The target was the Amphi-Trp domain-containing protein.

Target sequence: MKEMAEESFIREGKGKLKVTIEGNDDKLETTINGSLKSVEEVAEMLGVNVENGRIEAVVDGVKVRMERGRLEMEFENGDRMTIERA

Starting nanobody (VHH) binder, numbered sequentially along the chain: DVQLVESGGGLVQPGGSLRLSCAASGFTISTYDMSWFRQAPGKEREFIGAIRTRLDLTYYADSEKGRFTISRDNSKNTLYLQMNSLRPEDTAVYYCAAGRFGPIRRESDVKYWGQGTLVTVSS

Predicted complex (target, then binder):
Amino acid sequence: MKEMAEESFIREGKGKLKVTIEGNDDKLETTINGSLKSVEEVAEMLGVNVENGRIEAVVDGVKVRMERGRLEMEFENGDRMTIERA
Amino acid sequence: DVQLVESGGGLVQPGGSLRLSCAASGFTISTYDMSWFRQAPGKEREFIGAIRTRLDLTYYADSEKGRFTISRDNSKNTLYLQMNSLRPEDTAVYYCAAGRFGPIRRESDVKYWGQGTLVTVSS
Repeated sequence: MKEMAEESFIREGKGKLKVTIEGNDDKLETTINGSLKSVEEVAEMLGVNVENGRIEAVVDGVKVRMERGRLEMEFENGDRMTIERA
Repeated sequence: DVQLVESGGGLVQPGGSLRLSCAASGFTISTYDMSWFRQAPGKEREFIGAIRTRLDLTYYADSEKGRFTISRDNSKNTLYLQMNSLRPEDTAVYYCAAGRFGPIRRESDVKYWGQGTLVTVSS
């Protein structure tokens, strides 16, 4: 059983990221400071493989898809979270 | 037996700062999404922000961005809300919240609520 470490996919800094949380009937959009870590860094954090410069995996019930500059997560309740360069 | 207990509320002057704490028992906060909400007099309870504790990703409602910071101390099983540059309109009961099935932003995302701690911002 893989154990997810407490880690952030976001590197602190002056960059800006758009965070979108979307459910069936609502959408929350906000901006945070920072930049996404690399696909390779996130793959190492999650214990998953990178294929063709991308991540596509299920980690602890969360579907994770990532490519450079864009991270998507789909949760068991059907909500989706997207983090991308603003 | 799950319990969330907020503390640190009180009277503070405009422009001041306050740190709220939420001590959790009956579960390990690192396995839950943790969040803060607040309810001002005569208003519905509103989302402040949340942390995906397992992924250490924090996000906030647009209206609170820049003044409030959510953090945690897993060794103390405690969630924090740092509030700066407080204004009279921040007067509210502040609630700690926990959930497990997706990112928190609505009351329906919450499984466990604390009892709340009152923050009054007044001259």

All structures and binding outcomes described here were predicted computationally, not measured.

## Variant 1: R52Y

For the R52Y variant, binding was predicted to be far better than for the starting design. In the binder's CDR2, R52 had rested against target F75 and M81; tyrosine kept both contacts and added target M73. An aromatic ring probably suited this hydrophobic patch better than a charged side chain. R52Y was carried forward.

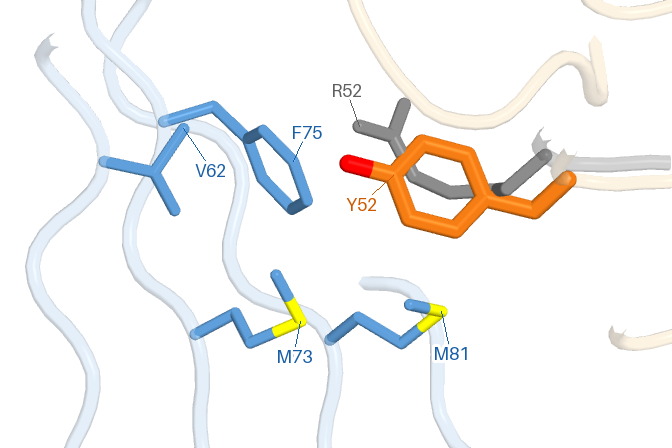
R52Y is shown with the old side chain in gray, the new one in orange, and target V62, M73, F75 and M81 in blue. Throughout, dashed lines are the polar contacts of just the one model drawn; the text goes by what most predictions agree on, which may be fewer bonds.

## Variant 2: R106Q

In the R106Q variant, predicted recognition of the target was far poorer than in the running best. Binder R106, in CDR3, had formed salt bridges with target D26 and D79, whereas glutamine only grazed D26. Binder K65 also lost a hydrogen bond to the backbone of target T31. The missing charge pairing was the likely cause, and R106 was retained.

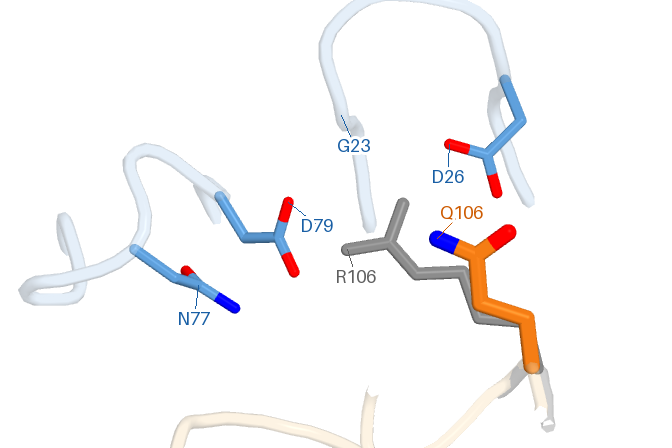
R106Q is shown with target G23, D26, N77 and D79.

## Variant 3: G102H

The binder bearing G102H was predicted to engage the target more tightly than the running best. Glycine at this CDR3 position had scarcely reached target F75, while histidine lay against both F75 and N77. The added side chain presumably filled unused space at the interface. G102H was carried forward alongside R52Y.

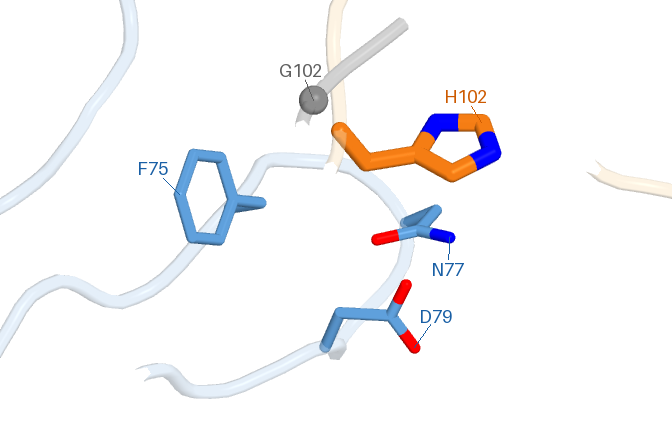
G102H is shown with target F75, N77 and D79.

## Variant 4: R106N

In the predictions, R106N appeared to compromise binding relative to the running best. A hydrogen bond to target D26 replaced the salt bridges to D26 and D79. A neutral amide seemed an inadequate substitute for a positive charge between these acidic loop residues, and the mutation was dropped.

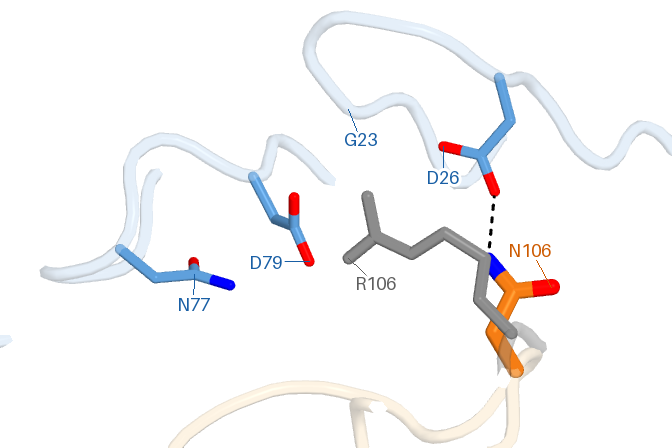
R106N is shown with target G23, D26, N77 and D79.

## Variant 5: R106H

For the R106H variant, modelled binding was worse than for the running best. Histidine lay against target D26 and hydrogen-bonded to it, but neither salt bridge survived. Being shorter than arginine and mostly uncharged at neutral pH, it probably could not satisfy both aspartates. R106 stayed.

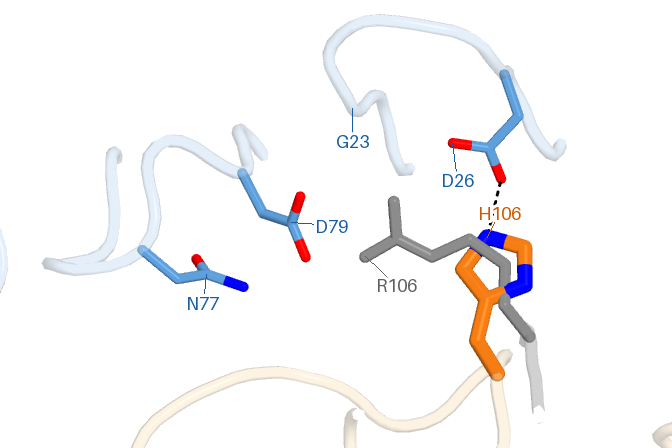
R106H is shown with target G23, D26, N77 and D79.

## Variant 6: Y52T

In the Y52T variant, computed recognition was far poorer than in the running best. Binder Y52 had covered target M73, F75 and M81, but threonine only brushed M81. Binder L57 also lost target V19, although binder R54 gained target V62. The small side chain likely left the hydrophobic patch underfilled, and Y52 was kept.

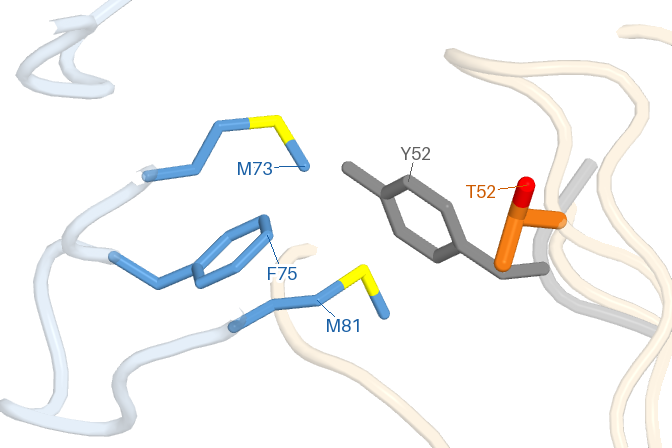
Y52T is shown with target M73, F75 and M81.

## Variant 7: D56S

The binder bearing D56S was expected to engage the target less tightly than the running best. This CDR2 residue made only marginal contact in either form, aspartate with target A5 and serine with target E6 and S8. The contacts did not explain the decline. D56 was retained.

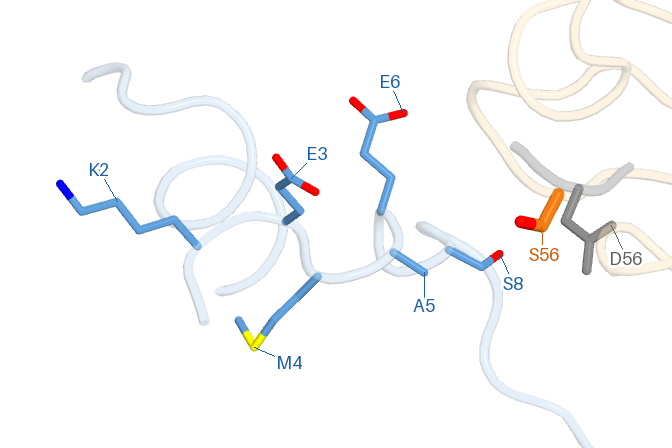
D56S is shown with nearby target residues, including A5, E6 and S8.

## Variant 8: R54Y

As modelled, R54Y appeared to compromise binding severely. The salt bridge from this CDR2 position to target D60 gave way to packing and a backbone-to-backbone hydrogen bond with target F9, and the binder shifted on the target. Binder Y52 left target M73 and F75 for I21, binder F47 lost target L28, and binder L55 gained target M81 and I83. The salt bridge may have helped hold CDR2 in register. The running best was unchanged.

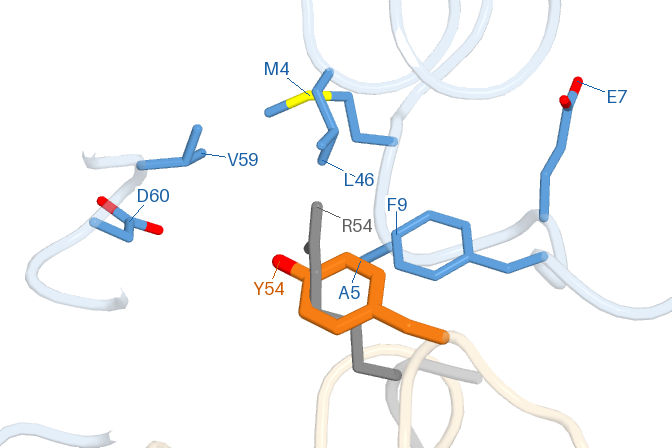
R54Y is shown with nearby target residues, including F9, L46, V59 and D60.

## Variant 9: P103V

For the P103V variant, predicted binding was worse than for the running best. Valine touched the same target residues as the CDR3 proline: I21, F75 and M81. Nearby, binder H102 traded its contact with target N77 for packing and a hydrogen bond with D79, and binder F101 reached target D60. These changes suggested that proline's constrained backbone helped shape the loop. P103 was kept.

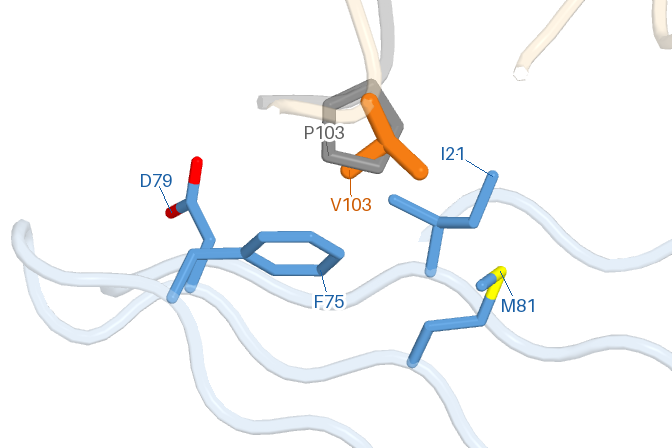
P103V is shown with target I21, F75, D79 and M81.

## Variant 10: P103W

In the P103W variant, modelled recognition was far poorer than in the running best. Tryptophan added target L28 and D79 to proline's contacts, but the binding orientation moved. Binder F47 lost target L28, binder Y52 lost target M73, and binder L55 lost its backbone hydrogen bond with target S8. Binder D109 gained a hydrogen bond to target N77. The indole was probably too bulky to fit without displacing other contacts, and the mutation was discarded.

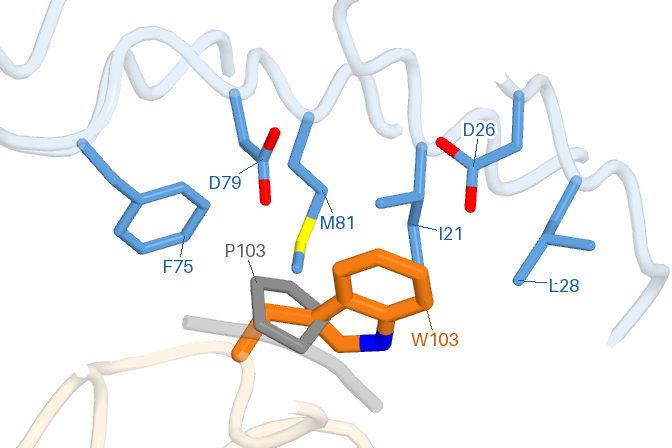
P103W is shown with target I21, D26, L28, F75, D79 and M81.

## Variant 11: F101N

The binder bearing F101N was predicted to engage the target more tightly than the running best. Neither residue at this CDR3 position more than skimmed target F75, so the benefit was probably indirect. Binder D56 gained a backbone hydrogen bond with target S8, binder L57 reached target I10, and binder H102 hydrogen-bonded to target N77, while binder F47 lost target L28. F101N was carried forward with R52Y+G102H.

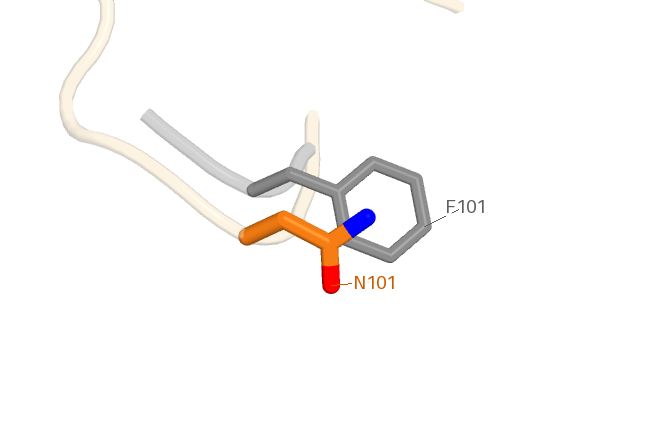
F101N is shown with no target residue close enough to be drawn.

## Variant 12: P103A

By prediction, P103A appeared to weaken binding relative to the running best. Alanine still contacted target I21, F75 and M81. However, binder H102 lost its packing and hydrogen bond with target N77, bonding to D79 instead, and binder D56 lost its backbone hydrogen bond with target S8. New contacts from binder F47 to target L28 and binder R54 to target L46 did not compensate. As with valine, altered loop geometry was a plausible cause, and P103 stayed.

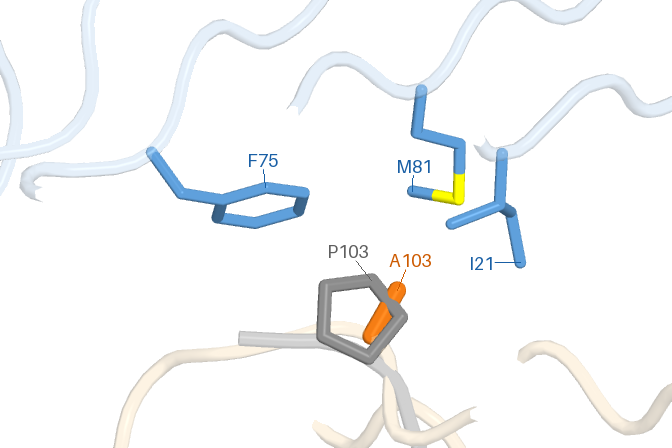
P103A is shown with target I21, F75 and M81.

## Variant 13: L57Y

For the L57Y variant, computed binding was far worse than for the running best. The CDR2 leucine had nestled among target I10, V19 and M81; tyrosine kept only V19 and added I32. Binder Y52 lost target M73, and binder L55 lost both target L71 and its backbone pairing with target F9. The larger ring likely pushed neighboring CDR2 residues out of place. L57 was retained.

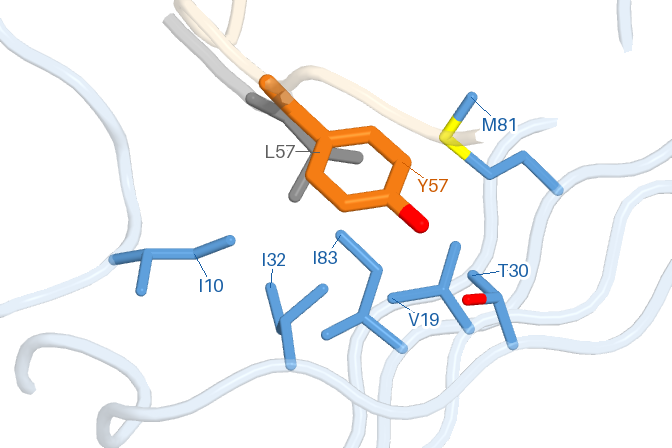
L57Y is shown with target I10, V19, T30, I32, M81 and I83.

## Variant 14: N101D

In the N101D variant, predicted recognition was poorer than in the running best. Both residues made only glancing contact with target F75, so the contacts offered no explanation. An added negative charge may have been unfavorable near this acidic target. N101 was kept.

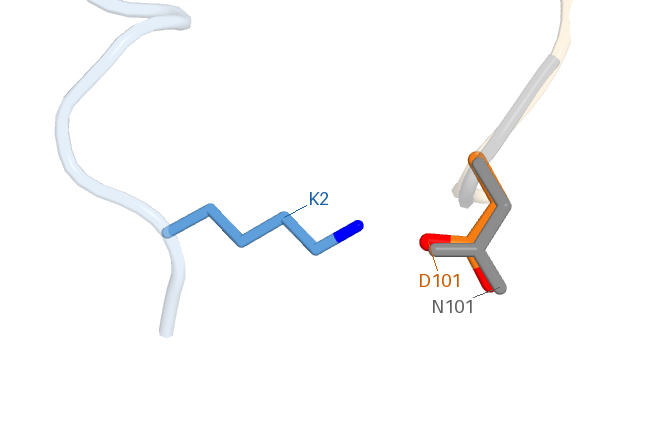
N101D is shown with target K2.

## Variant 15: H102Q

The binder bearing H102Q was expected to engage the target less tightly than the running best. Glutamine still lay against target F75 and N77 but lacked histidine's hydrogen bond to N77, which may account for the decline. Contact with target L28 also passed from binder Y59 to binder F47. The mutation was dropped.

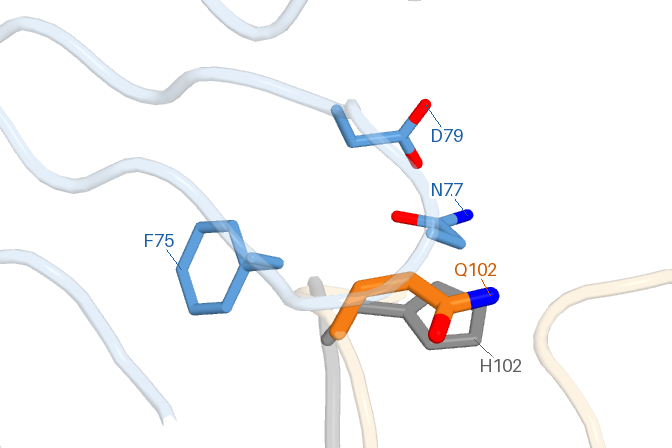
H102Q is shown with target F75, N77 and D79.

## Variant 16: H102V

In the model, H102V appeared to compromise binding relative to the running best. Valine preserved contact with target F75 and N77, but its side chain could not hydrogen-bond. Binder L57 lost target I10 and binder R105 lost target E22, while binder F47 gained target L28. As with glutamine, packing alone seemed insufficient to match histidine, and H102 was retained.

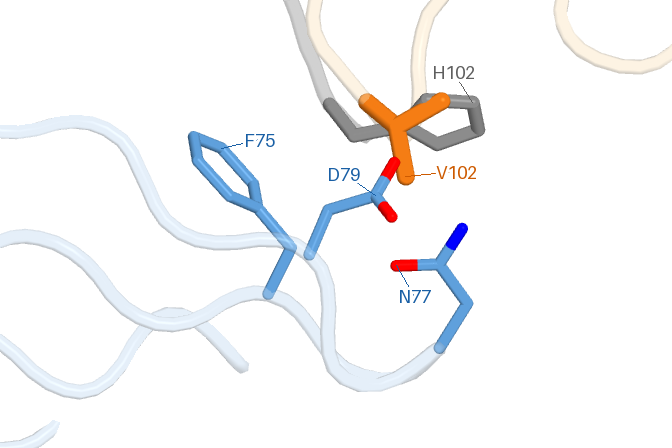
H102V is shown with target F75, N77 and D79.

## Overall best design

The best design carried R52Y+F101N+G102H. It was predicted to bind far better than the starting design, and its interface was modelled with confidence.

Final sequence: DVQLVESGGGLVQPGGSLRLSCAASGFTISTYDMSWFRQAPGKEREFIGAIYTRLDLTYYADSEKGRFTISRDNSKNTLYLQMNSLRPEDTAVYYCAAGRNHPIRRESDVKYWGQGTLVTVSS

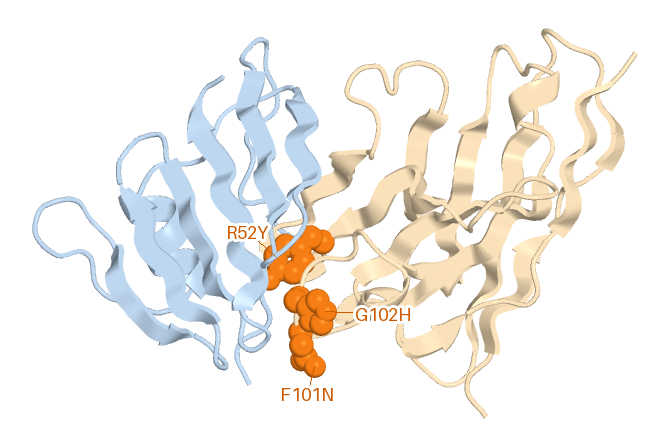
The whole final complex is shown with the target in pale blue, the binder in pale orange, and the side chains that differ from the start as orange spheres.

## What the predictions favored

The predictions favored a binder that covered the target's hydrophobic strands and paired positive charges with its acidic loops. On the strands, the preferred binder residues were an aromatic Y52 against target M73, F75 and M81, an aliphatic L57 against target I10, V19 and M81, and a compact, rigid P103 against target I21, F75 and M81. Binder H102 combined packing on target F75 with a hydrogen bond to target N77.

At the loops, the favored arrangement paired binder R54 with target D60 and binder R106 with target D26 and D79. Binder R105 shared the latter two partners, and binder L55 and Y59 added packing, although none of these three was varied. At the periphery of the binder's interface, a neutral, polar N101 was preferred to phenylalanine or aspartate, and D56 to serine.

The predictions disfavored removing the positive charge at binder positions 54 or 106, shrinking Y52 to threonine, and replacing H102 or P103 even with residues that kept their packing partners. Large aromatic side chains at binder positions 54, 57 and 103 were especially costly, each gaining local contacts while others were lost across the interface.